A binder for this site on glutathione S-transferase from an unclassified Hyphomicrobium must cover aromatic and aliphatic side chains while accommodating the charged groups among them. Shielding nonpolar surface from water is generally favorable, whereas burying a charge without a partner is costly.

Target sequence: MRLIGILRSPYVRRTAVSLNVMGIPFELDAVPVFDKPERVTPHNPLTRVPALVLDDGEALIDSSVILDYLDEIAGPEKRLVSERGAERRHVLKLTTVALGAVDKAVWSAYEYRFRPAEIVHKPWVRHNDAQVVAGFTYLDAIAAKLGENEWMAGTQRMSQADITTAVGFTFAQIVRPNLGLAEKAPNVARFAARCEALGPFKAAAIPS

Starting 80-residue minibinder: MDLFEELAKKMSLRELFDFIMAVVANELADELKEAGMDEDEFFEFLKKNLSDEELKEYLRRLYEENREQFDRFYDFLYGM

All structures and effects on binding are computational predictions, not measurements. Each design is made from, and compared with, the best one so far, called the baseline.

## Design 1: Y78K

Binder Tyr78, in helix 4, rests against target Arg113 and hydrogen-bonds to the backbone of target Tyr112. Engineered into the baseline, Y78K is predicted to loosen binding. Lysine loses the hydrogen bond and only grazes Arg113, which may explain the decline. The starting design remains the baseline.

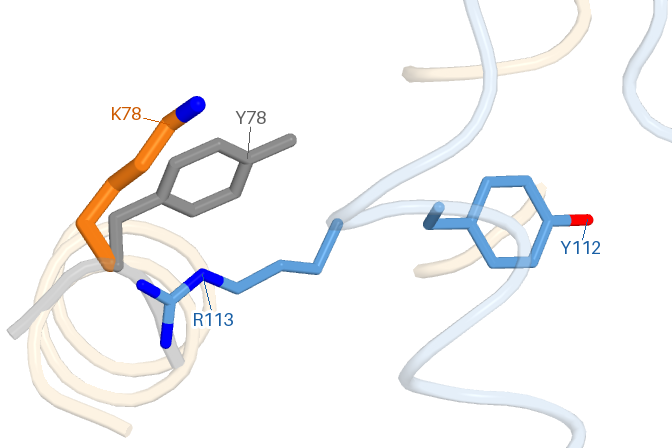
Y78K, with the old side chain in gray, the new one in orange, and target Tyr112 and Arg113 in blue. The close-ups each come from a single predicted structure, whose polar contacts are dashed; the text follows the consensus of the predictions, so the two can differ.

## Design 2: A22V/F73W

Binder Ala22 (helix 2) touches target Tyr112, and binder Phe73 (helix 4) lies against target Val175 and Pro177. Owing to A22V/F73W, the modelled complex strengthens. Both positions keep their partners. Val22 also reaches target Pro177 and takes over backbone hydrogen bonding to target Asn178 from binder Val23 and Asn26, while Trp73 hydrogen-bonds to the Val175 backbone. Either mutation could be responsible, and both are carried forward.

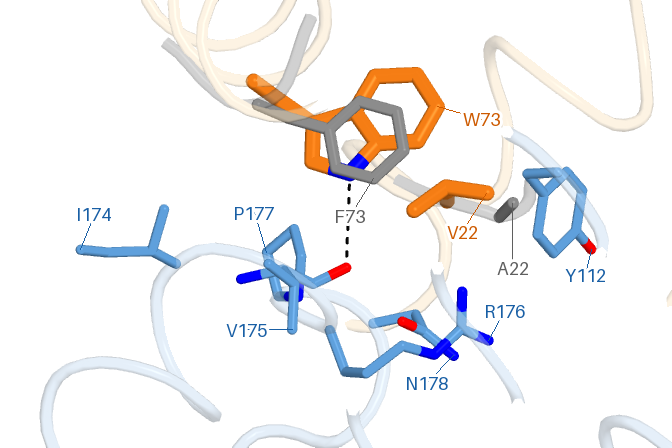
A22V/F73W with target Tyr112, Val175, Pro177 and Asn178.

## Design 3: A25T/F76D

Binder Ala25 (helix 2) skims target Asn178, while binder Phe76 (helix 4) nestles among target Arg8, Phe171, Ile174 and Val175. Upon A25T/F76D, the complex is expected to form far less readily. Thr25 meets Asn178, and Asp76 forms a salt bridge with Arg8 but leaves Phe171 and Val175. A carboxylate in this largely nonpolar pocket is the likelier cause, although it is not tested alone. Neither mutation is kept.

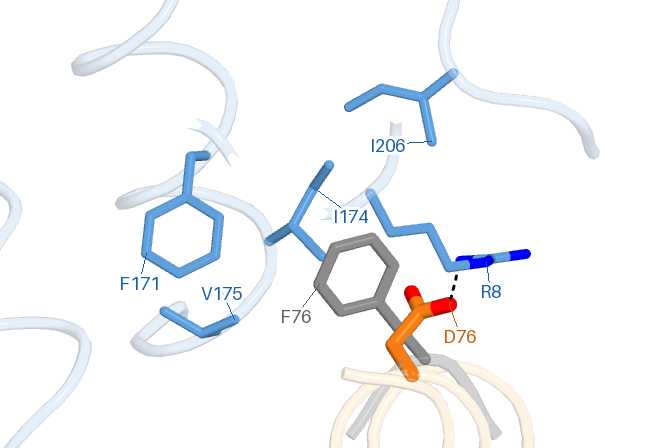
F76D with target Arg8, Phe171, Ile174 and Val175.

## Design 4: M11W

Met11, in a binder loop, contacts target Ala117. M11W renders the binder stickier toward the target in the prediction. Tryptophan has the same single partner, and its broad ring may simply cover that spot better. Trp11 joins the baseline.

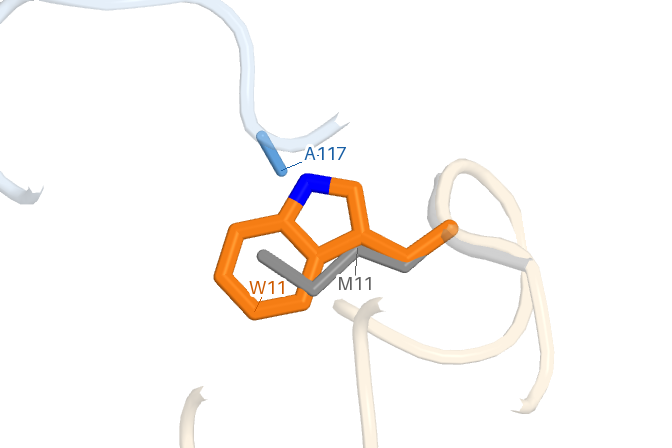
M11W with target Ala117.

## Design 5: E15D

Binder Glu15 (helix 2) lies against target Ala117 and the like-charged Glu118. Introduced into the baseline, E15D greatly loosens predicted binding and is discarded. Aspartate keeps both neighbors, so local contacts do not explain the loss. Elsewhere, the salt bridge from binder Glu39 to target Lys122 disappears.

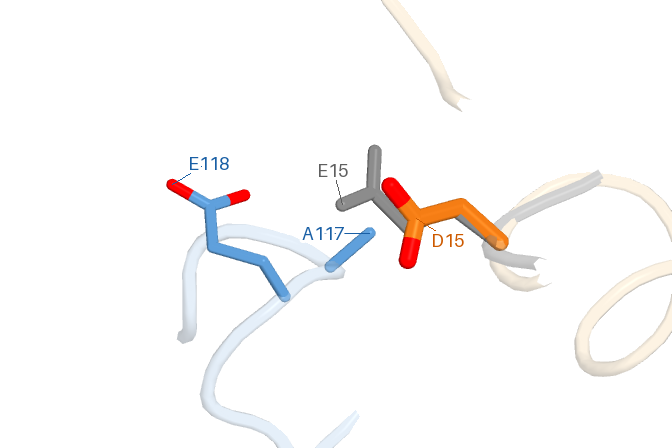
E15D with target Ala117 and Glu118.

## Design 6: F76W

In this baseline, binder Phe76 contacts target Arg8, Phe171, Ile174, Val175 and Ile206. Owing to F76W, the computed complex weakens sharply. Tryptophan retains every partner but Ile206, and its larger ring probably fits the pocket poorly. Phe76 stays.

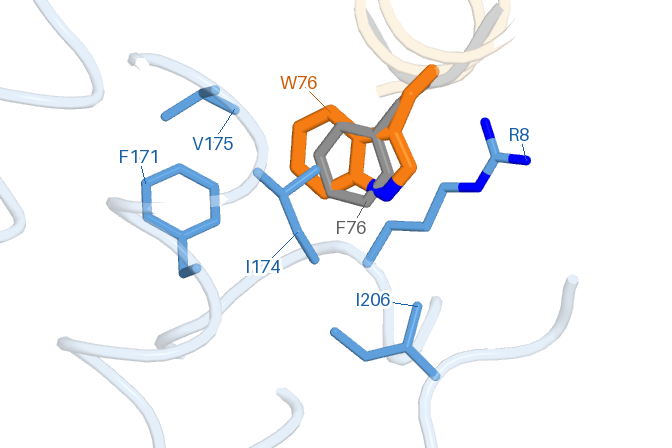
F76W with target Arg8, Phe171, Ile174, Val175 and Ile206.

## Design 7: F76W/L77V

Next to the pocket-filling Phe76, binder Leu77 touches target Ala109, Tyr112 and Arg113. Upon F76W/L77V, the complex is predicted to form much less readily, and the pair is dropped. Trp76 loses target Val175, while Val77 trades Tyr112 for Val175. F76W alone is already very costly, so the effect of valine is unclear.

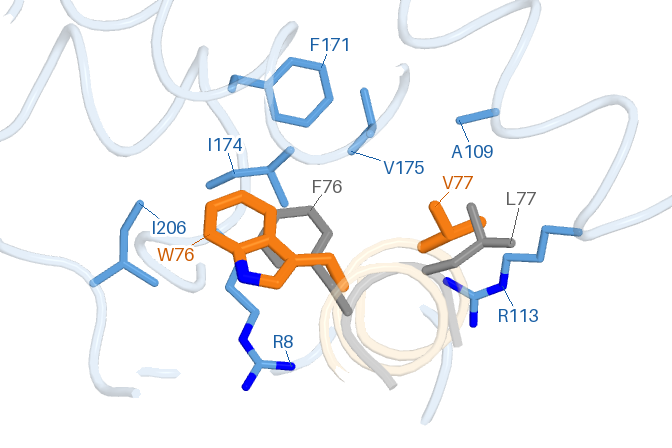
F76W/L77V with target Arg8, Ala109, Arg113, Phe171 and Val175.

## Design 8: E15R/F19I

In binder helix 2, Glu15 adjoins target Ala117 and Glu118, and Phe19 spans target Tyr112, Ala117 and Val120. E15R/F19I renders the modelled binder far less sticky. Despite its complementary charge, Arg15 loses Glu118, and Ile19 keeps only Tyr112. Reduced packing at either position could account for the result. The baseline is unchanged.

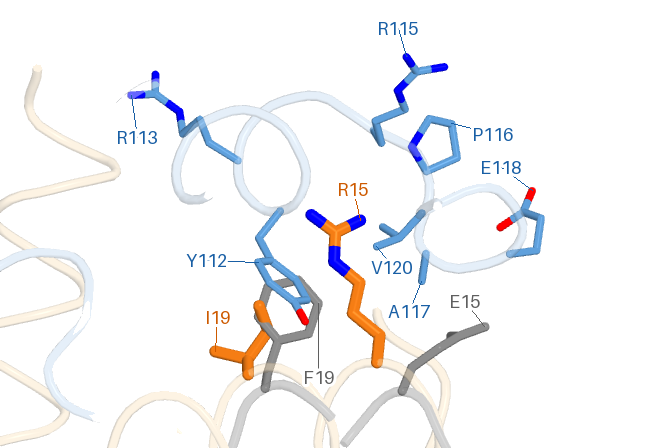
E15R/F19I with target Tyr112, Ala117, Glu118 and Val120.

## Design 9: F76L/M80D

Binder Phe76 occupies its pocket, and the binder's terminal Met80 touches target Tyr110 and Phe171. Engineered into the baseline, F76L/M80D severely loosens computed binding and is rejected. The binder cannot be placed reliably, leaving its new contacts unknown. Removing a ring and adding a charge beside aromatic surface may both contribute.

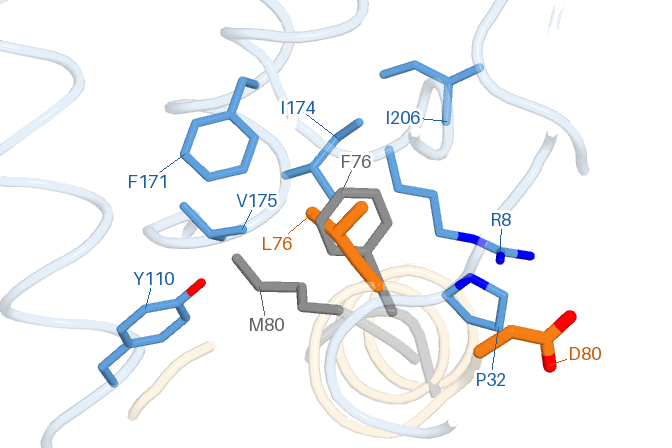
F76L/M80D with target Arg8, Tyr110, Phe171 and Ile174.

## Design 10: K48E

Binder Lys48 (helix 3) makes no persistent contact with the target. With K48E, the modelled complex stays about as stable as before. Glutamate likewise finds no partner, presumably because the position lies outside the interface. The mutation is not adopted.

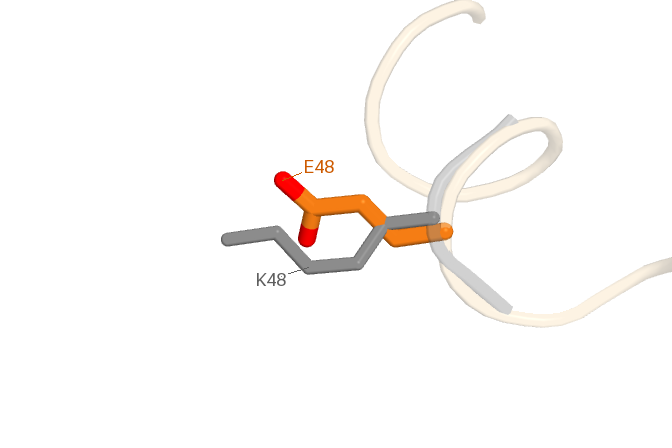
K48E, with no target residue near enough to be drawn.

## Design 11: N26F/E39S

Binder Asn26 (helix 2) touches target Asn178, and binder Glu39 (helix 3) pairs with target Lys122. Upon N26F/E39S, the complex is expected to form less readily. Phe26 adds target Gly180 and Glu183, but Ser39 disengages and binder Asp40 loses its salt bridge to target Arg126. The lost ion pairs may outweigh the added packing, though the mutations are not separated. Both are set aside.

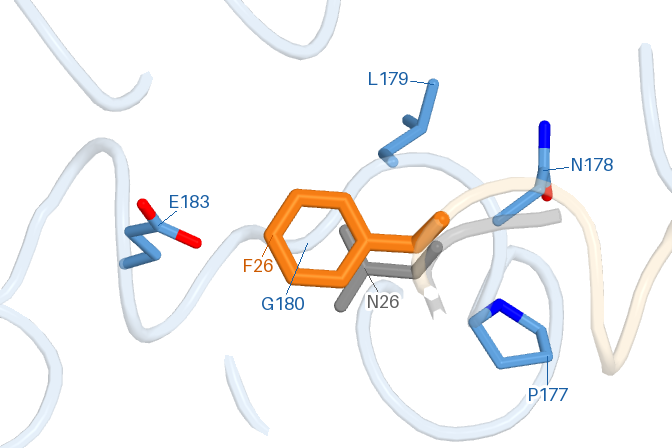
N26F with target Asn178, Gly180 and Glu183.

## Design 12: F76L/Y78D

Binder Phe76 sits in its pocket while binder Tyr78 leans on target Arg113. F76L/Y78D is predicted to make the binder far less sticky and is not retained. The geometry is too uncertain to assign contacts. F76L, shared with design 9, is a plausible cause, but each time it accompanies a new aspartate.

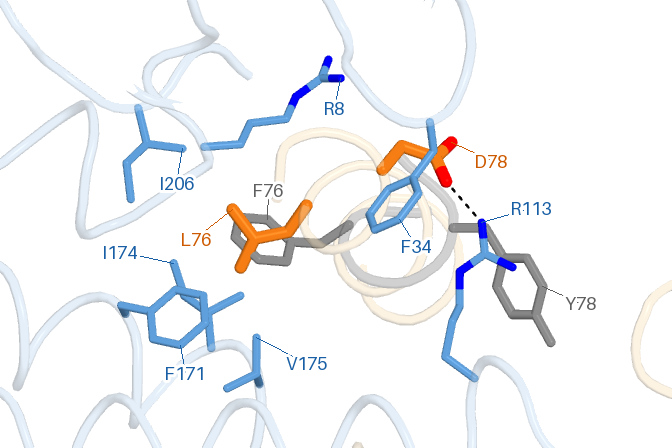
F76L/Y78D with target Arg8, Arg113, Phe171 and Val175.

## Design 13: F19L

Binder Phe19 bridges target Tyr112, Ala117 and Val120. Built into the baseline, F19L greatly loosens predicted binding. Leucine merely brushes Tyr112, suggesting that, like isoleucine, it lacks the reach of an aromatic ring. Phe19 stays.

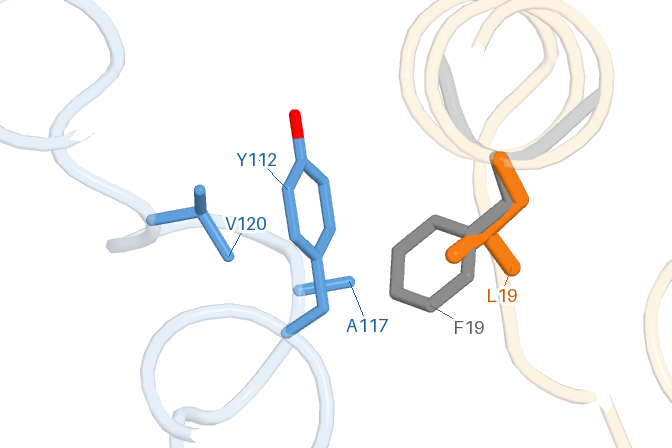
F19L with target Tyr112, Ala117 and Val120.

## Design 14: R14K/Y78K

Binder Arg14 (helix 2) lies near the like-charged target Lys122, and binder Tyr78 contacts target Arg113. Owing to R14K/Y78K, the computed complex strengthens, and both mutations enter the baseline. Lys14 remains near Lys122. Lys78 lies along Arg113 despite their shared charge and hydrogen-bonds to it through its own backbone, while binder Trp73 gains target Tyr112.

Y78K alone is unfavorable in design 1, where tyrosine has a hydrogen bond to lose that it lacks here. The reversal may reflect this altered background, R14K, or both.

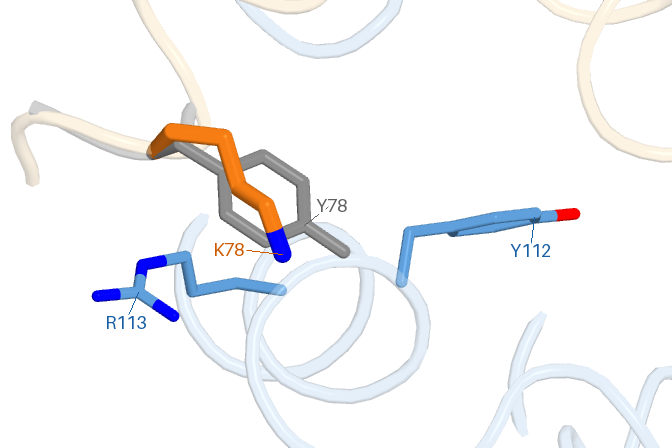
Y78K with target Tyr112 and Arg113.

## Design 15: W73F

Binder Trp73 contacts target Tyr112, Val175 and Pro177 and hydrogen-bonds to the Val175 backbone. Upon the reversion W73F, the complex is predicted to form far less readily. Phenylalanine loses Tyr112 and the hydrogen bond, suggesting that the indole's size and NH group matter. Trp73 is retained.

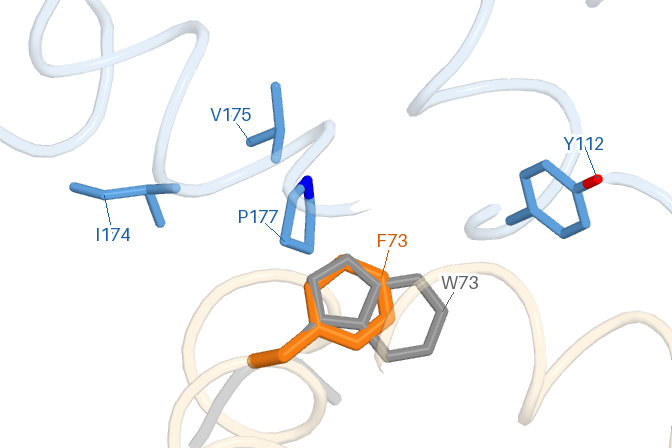
W73F with target Tyr112, Val175 and Pro177.

## Design 16: W73V

Binder Trp73 again starts against target Tyr112, Val175 and Pro177. W73V renders the modelled binder much less sticky and is discarded. Valine reaches only Pro177 and has no side-chain donor, consistent with a need for both bulk and hydrogen bonding.

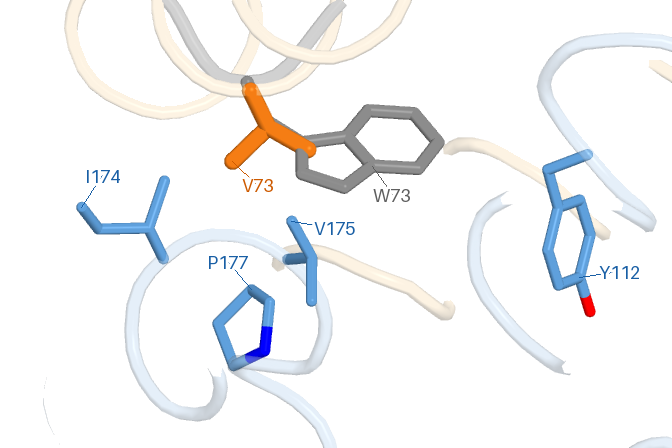
W73V with target Tyr112, Val175 and Pro177.

## Design 17: F19Y

Binder Phe19 covers target Tyr112, Ala117 and Val120. Engineered into the baseline, F19Y roughly preserves predicted binding. Tyrosine keeps all three contacts and adds a hydrogen bond to the Tyr112 backbone, which perhaps only repays the cost of desolvating its hydroxyl. The baseline keeps Phe19.

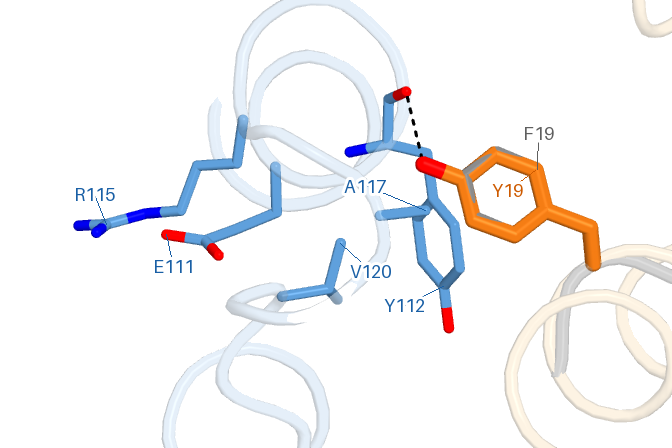
F19Y with target Tyr112, Ala117 and Val120.

## Final design

Design 14 is the best overall. It carries M11W/R14K/A22V/F73W/Y78K and is predicted to bind far better than the starting design, with a confidently modelled interface.

Final sequence: MDLFEELAKKWSLKELFDFIMVVVANELADELKEAGMDEDEFFEFLKKNLSDEELKEYLRRLYEENREQFDRWYDFLKGM

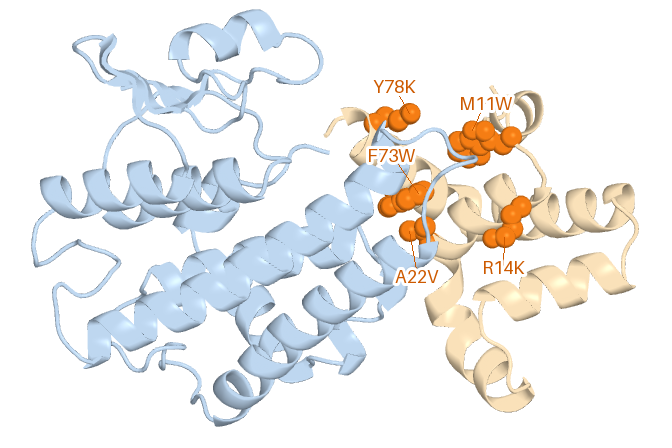
The final complex, with the target in pale blue, the binder in pale orange and the mutated side chains as orange spheres.

The predictions favor three aromatic anchors on the binder. Position 73 prefers tryptophan, which covers target Tyr112, Val175 and Pro177 and hydrogen-bonds to the target backbone. Position 76 prefers phenylalanine in the pocket beside target Phe171 and Ile174. Position 19 accepts phenylalanine or tyrosine across target Tyr112, Ala117 and Val120.

Around these anchors, the binder benefits from Trp11 and Glu15, and possibly from acidic residues at 39 and 40 facing target Lys122 and Arg126. Binder Val22, Lys14 and Lys78 are supported only as members of pairs. The predictions disfavor aliphatic residues at 19, smaller side chains at 73, aspartate at 15 and tryptophan at 76. Leucine at 76 and aspartate at 76, 78 or 80 also appear best avoided, although that evidence comes only from double mutants.